Mutations in an antibody Fv against a DUF3253 domain-containing protein

The site on this DUF3253 domain-containing protein posed a mixed chemical problem: a binder had to cover hydrophobic patches while accommodating acidic, basic and neutral polar groups spread over helices and loops. No structure or outcome here was measured in a laboratory; all were computed.

Target sequence: MTTILHSPTLDSILMVEEALQHMNYPKKTELWKALPKKMMYQTFCLIIDYLEQSGKLLMDKDGRIVWTWNPTMIKKIQKPGVKLR

Starting Fv: VH: DVQLQESGPSLVKPSQTLSLTCSVTGDSVTRNSWSWIRKFPGNRLEYMGYVGKRGWIYYNPSLKSRISITRDTSKNQYYLDLNSVTTEDTATYYCANHILKYWGQGTLVTVSA VL: DIVLTQSPATLSVTPGNSVSLSCRASQSIYFYLHWYQQKSHESPRLLIKFSDTLESGIPSRFSGSGSGTDFTLSINSVETEDFGMYFCQQALLLPHTFGGGTKLEIK

Binder residues carry the prefix H: (heavy chain) or L: (light chain), and unprefixed residues belong to the target. Numbering is sequential along each chain. Each round was compared with the incumbent, the best design up to that point.

Round 1. L:Y30R/L:D52S was a predicted loss for binding and was discarded. In CDR-L1, L:Tyr30 had packed against Tyr25 and Arg64 and hydrogen-bonded to the latter, while L:Asp52 in CDR-L2 had formed salt bridges with Lys76 and Lys79. The variant could not be placed reliably. Adding positive charge and removing negative charge near basic residues was plausibly unfavorable.

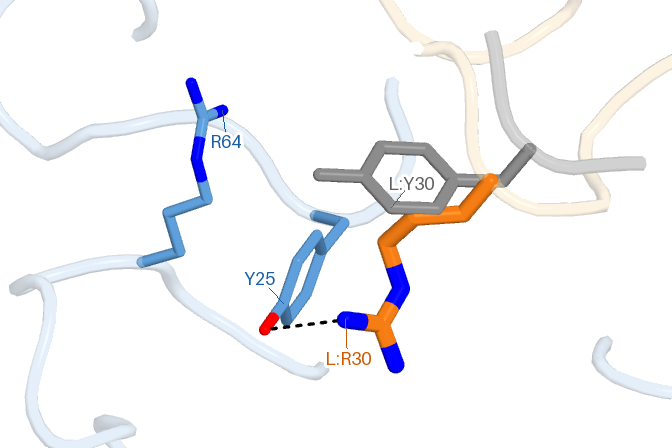
L:Y30R is shown with Tyr25 and Arg64, with the old side chain gray, the new one orange and target residues blue. These views use one predicted model apiece and draw its polar contacts as dashes; some don't hold up in repeat predictions, and the text doesn't count them.

Round 2. For this binder, L:L92I was neutral for predicted binding and was not kept. Like leucine, isoleucine at this CDR-L3 position packed against Tyr25 and made a backbone-to-backbone hydrogen bond with Asn24. The altered branching apparently mattered little.

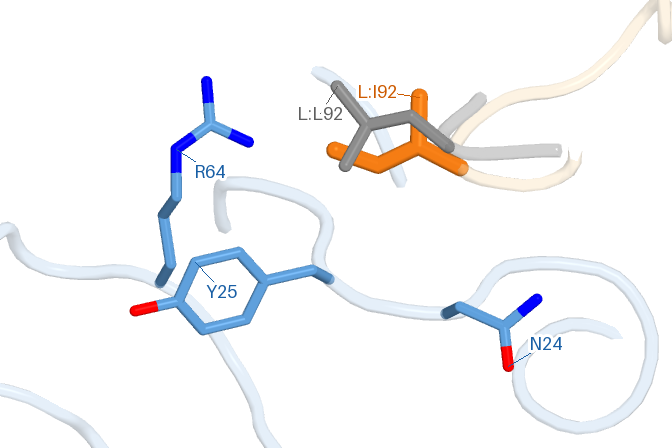
L:L92I is shown with Asn24, Tyr25 and Arg64.

Round 3. With H:I57V/L:F50L, the Fv was predicted to bind about as tightly as the incumbent, which stayed. Either residue at H:57 in CDR-H2 only grazed Pro36. L:Leu50 preserved the phenylalanine's packing and backbone hydrogen bond with Lys76, suggesting that the ring was dispensable. H:Arg54 lost a backbone hydrogen bond to Glu18.

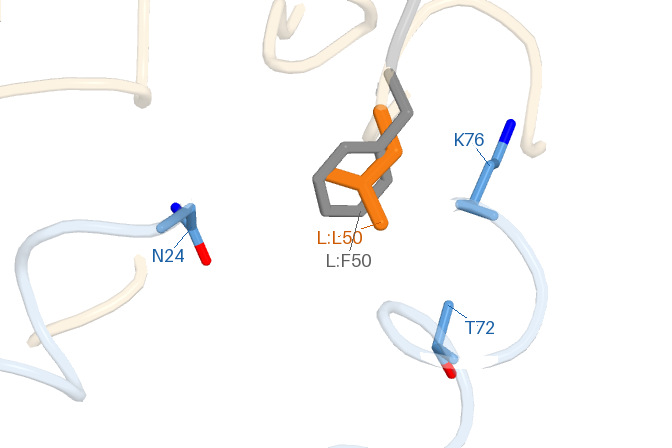
L:F50L is shown with Asn24, Thr72 and Lys76.

Round 4. As for L:L94F, the binder ended up binding worse in the prediction, and the mutation was dropped. L:Leu94 in CDR-L3 had rested against His22 and Met23, whereas the variant had no dependable bound arrangement. The larger, rigid ring may not have fitted there.

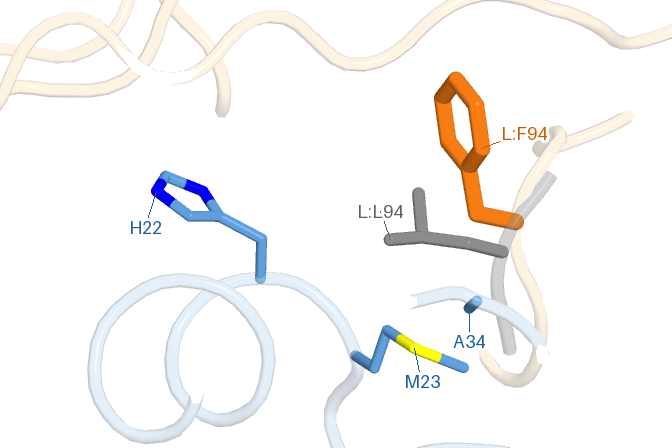
L:L94F is shown with His22, Met23 and Ala34.

Round 5. For the L:L92H/L:L93V variant, predicted binding improved greatly, making it the incumbent. L:His92 retained the leucine's contacts and added hydrogen bonds to the Asn24 backbone and to Arg64, which an aliphatic side chain cannot make. L:Val93 still touched Glu30 but lost the leucine's packing against Met23 and Pro26. Elsewhere, L:Leu94 reached Ala34, while L:Phe31 and L:Phe50 lost contacts with Lys76. This round alone could not apportion the credit.

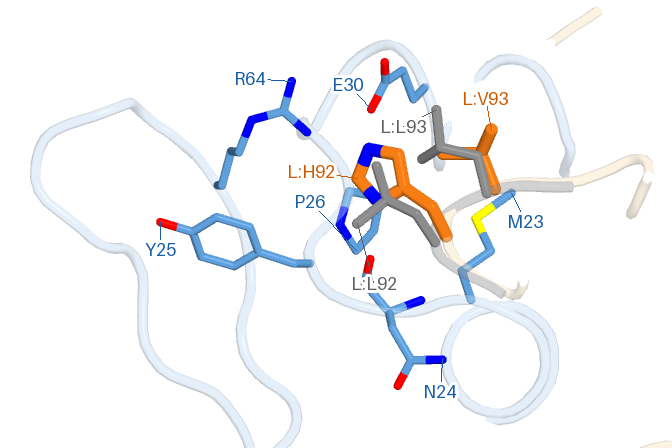
L:L92H/L:L93V is shown with Met23, Asn24, Tyr25, Pro26, Glu30 and Arg64.

Round 6. L:V93L was a predicted gain for binding and was carried forward. The longer side chain again covered Met23 and Pro26 as well as Glu30, which probably explained the gain. The new incumbent differed from the start only by L:L92H, assigning the net improvement to the histidine. Its hydrogen bond to Arg64 had disappeared, so the one to the Asn24 backbone seemed more important.

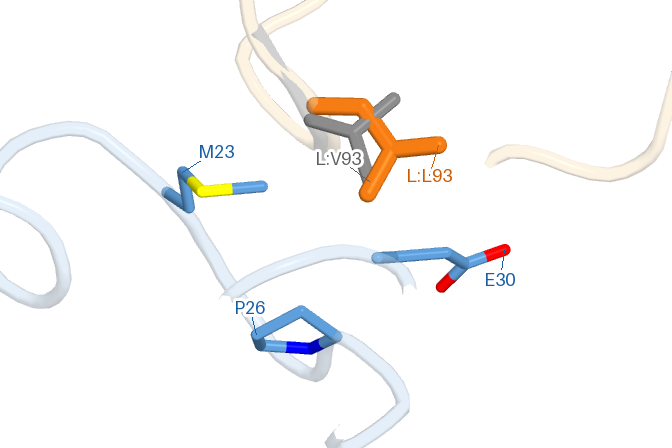
L:V93L is shown with Met23, Pro26 and Glu30.

Round 7. In this binder, H:Y50M/L:F50H hindered predicted binding and was rejected. Methionine in CDR-H2 packed against His22 as tyrosine had, while L:His50 gave up the phenylalanine's marginal contact with Asn24. L:His96 lost its hydrogen bond to the His22 backbone, and H:Ser33 and H:Lys53 stopped packing against Glu18. These indirect losses may have outweighed new packing elsewhere.

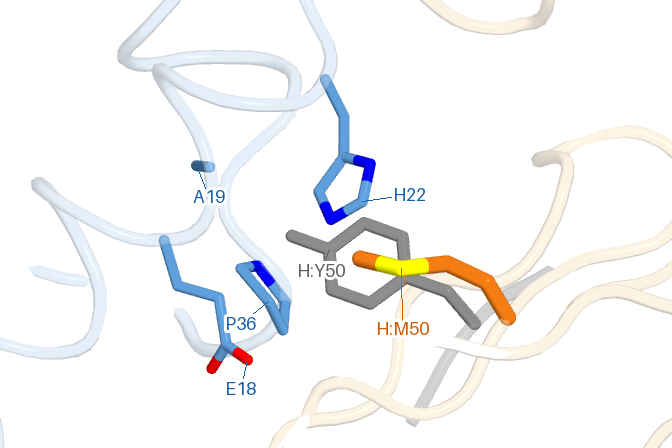
H:Y50M is shown with Glu18, Ala19, His22 and Pro36.

Round 8. With H:Y50F/L:Y30A, the Fv was predicted to bind far more loosely, and the incumbent stood. No trustworthy complex emerged. The tyrosine packed against His22 had lost only its hydroxyl, whereas alanine removed the ring and hydroxyl with which L:Tyr30 engaged Tyr25 and Arg64. The latter seemed the likelier cause, consistent with round 1, but neither mutation was isolated.

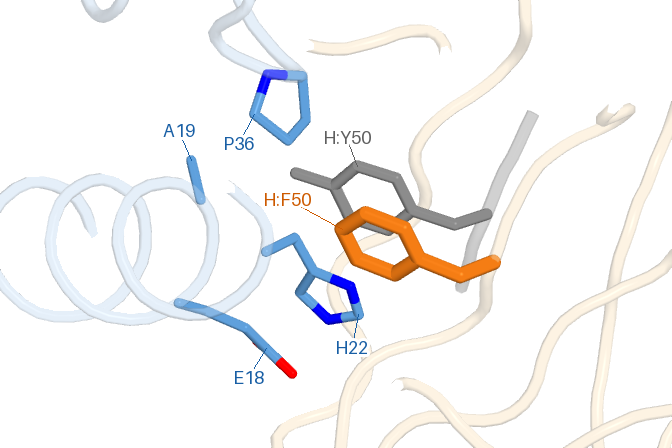
H:Y50F is shown with Glu18, Ala19, His22 and Pro36.

Round 9. As for H:R31S, the binder was expected to bind about as well as before, and the mutation was not retained. Neither residue at this CDR-H1 position made lasting contact with the target, which probably explained why size and charge mattered little.

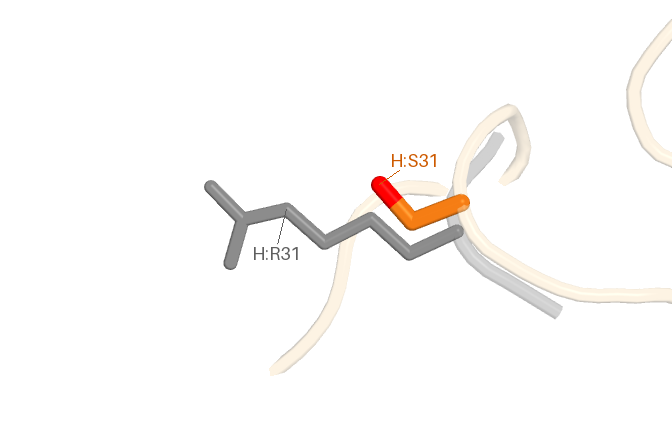
H:R31S is shown, with no target residue near enough to draw.

Round 10. For the H:I57V/H:Y58W variant, predicted binding improved, and it became the incumbent. In CDR-H2, H:Tyr58 had packed against Ala34; tryptophan, whose indole NH is a donor, instead hydrogen-bonded to that residue's backbone. H:Ser33 exchanged packing against Glu18 for a hydrogen bond. H:Val57 remained peripheral to Pro36, as in round 3, so tryptophan was the likelier contributor, although it was not tested alone.

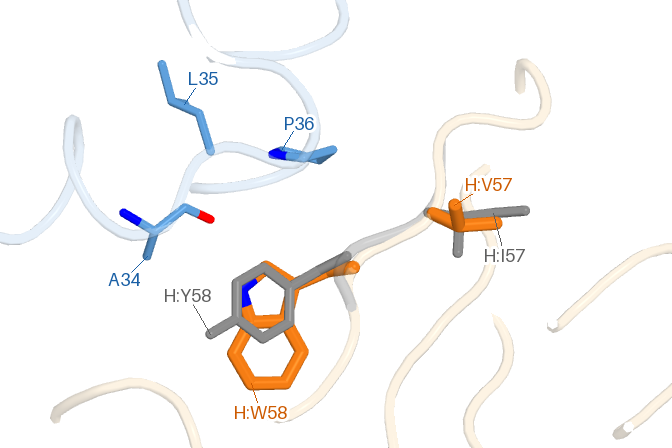
H:I57V/H:Y58W is shown with Ala34, Leu35 and Pro36.

Round 11. L:S51A made no appreciable difference to predicted binding and was left out. Neither serine nor alanine at this CDR-L2 position engaged the target consistently, so the hydroxyl appeared unnecessary.

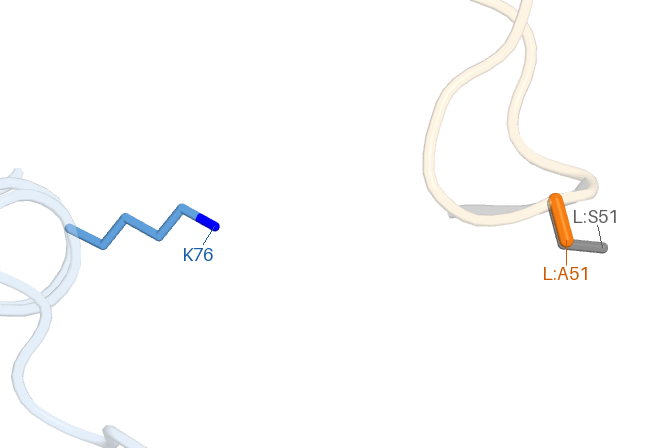
L:S51A is shown with Lys76.

Round 12. For this binder, H:W56V/L:A91D was neutral in predicted binding and was not adopted. H:Trp56 in CDR-H2 had spanned Met15, Pro36 and Lys37; the smaller valine touched Met15 and Glu18, and H:Arg54 lost its salt bridge to Asp11. In CDR-L3, L:Asp91 kept the alanine's backbone hydrogen bond to Asn24 and added side-chain and backbone bonding to that residue. Gains and losses may have cancelled.

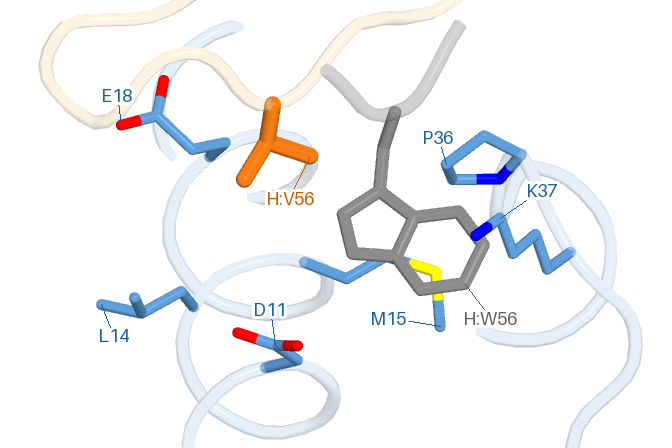
H:W56V is shown with Asp11, Leu14, Met15, Glu18, Pro36 and Lys37.

Round 13. With H:Y50E/H:R54Y, the Fv was predicted to bind more loosely, so the pair was discarded. H:Glu50 kept the packing against His22 and added a hydrogen bond. H:Tyr54 still touched Leu14 and gained contacts with Glu18, but could not replace the arginine's salt bridge to Asp11. H:Ser33 lost its hydrogen bonds to Glu18 and His22. Making CDR-H2 more negative beside an acidic helical surface may have contributed.

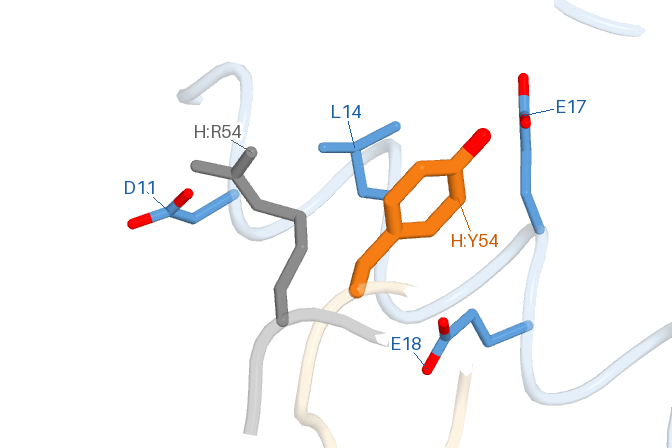
H:R54Y is shown with Asp11, Leu14, Glu17 and Glu18.

Round 14. As for H:W56V alone, predicted binding ended up worse, and tryptophan stayed. Valine reached only Pro36, leaving Met15 and Lys37 uncovered, and new packing of H:Trp58 against Pro36 apparently did not compensate. By inference, L:A91D had offset this loss in round 12.

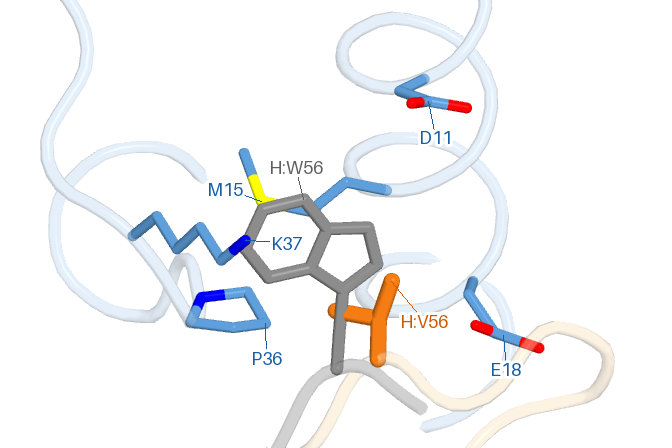
H:W56V is shown with Asp11, Met15, Glu18, Pro36 and Lys37.

Round 15. For the H:N32D/L:A91D variant, predicted binding was essentially unchanged, and the incumbent remained. Position H:32 in CDR-H1 had no persistent target contact before or after. L:Asp91 again added a side-chain hydrogen bond to Asn24, but the H:Ser33 bond to Glu18 and the H:Arg54 salt bridge were lost. Any benefit of the aspartate therefore seemed to depend on context.

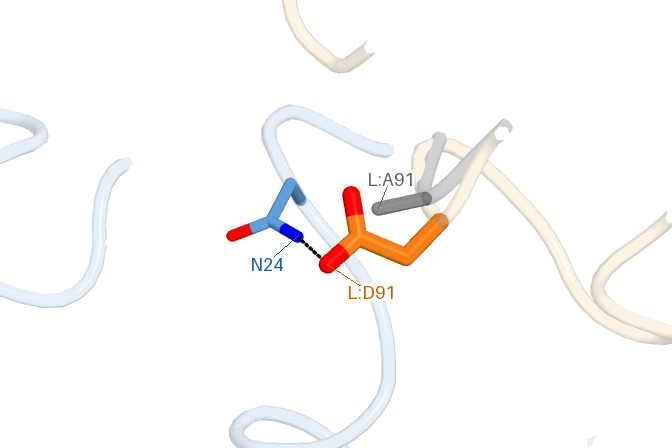
L:A91D is shown with Asn24.

The best design came from round 10 and carried L:L92H/H:I57V/H:Y58W. Its interface was modelled with confidence, and its predicted binding was far better than that of the start.

Final Fv: VH: DVQLQESGPSLVKPSQTLSLTCSVTGDSVTRNSWSWIRKFPGNRLEYMGYVGKRGWVWYNPSLKSRISITRDTSKNQYYLDLNSVTTEDTATYYCANHILKYWGQGTLVTVSA VL: DIVLTQSPATLSVTPGNSVSLSCRASQSIYFYLHWYQQKSHESPRLLIKFSDTLESGIPSRFSGSGSGTDFTLSINSVETEDFGMYFCQQAHLLPHTFGGGTKLEIK

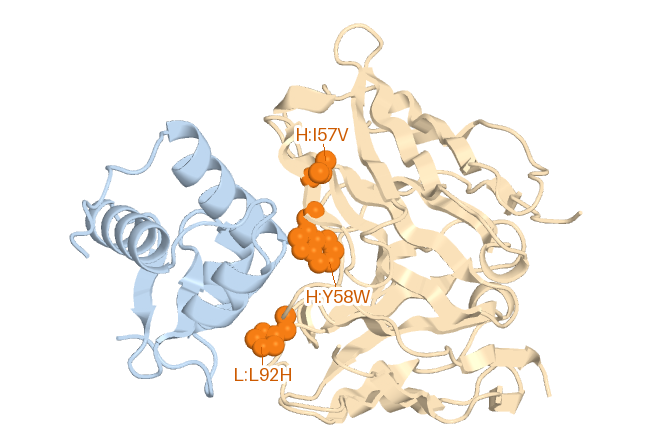
The final complex is shown with the target pale blue, the binder pale orange and the side chains that differ from the start as orange spheres.

Overall, the predictions favored side chains that combined packing with hydrogen bonding to the target backbone: histidine at L:92 for Asn24 and Tyr25, and probably tryptophan at H:58 for Ala34. They also favored leucine at L:93 over Met23 and Pro26, leucine at L:94 beside His22, and a broad tryptophan at H:56 across Met15, Pro36 and Lys37. Shortening L:93 or H:56 to valine, or enlarging L:94 to phenylalanine, was disfavored.

On the weaker evidence of paired mutations, the predictions supported keeping L:Tyr30 against Tyr25 and Arg64, H:Tyr50 against His22, and complementary charges at H:Arg54 for Asp11 and L:Asp52 for Lys79, while avoiding like charges near these patches. Mutations at H:31 and L:51, which lacked steady contacts, offered no predicted benefit.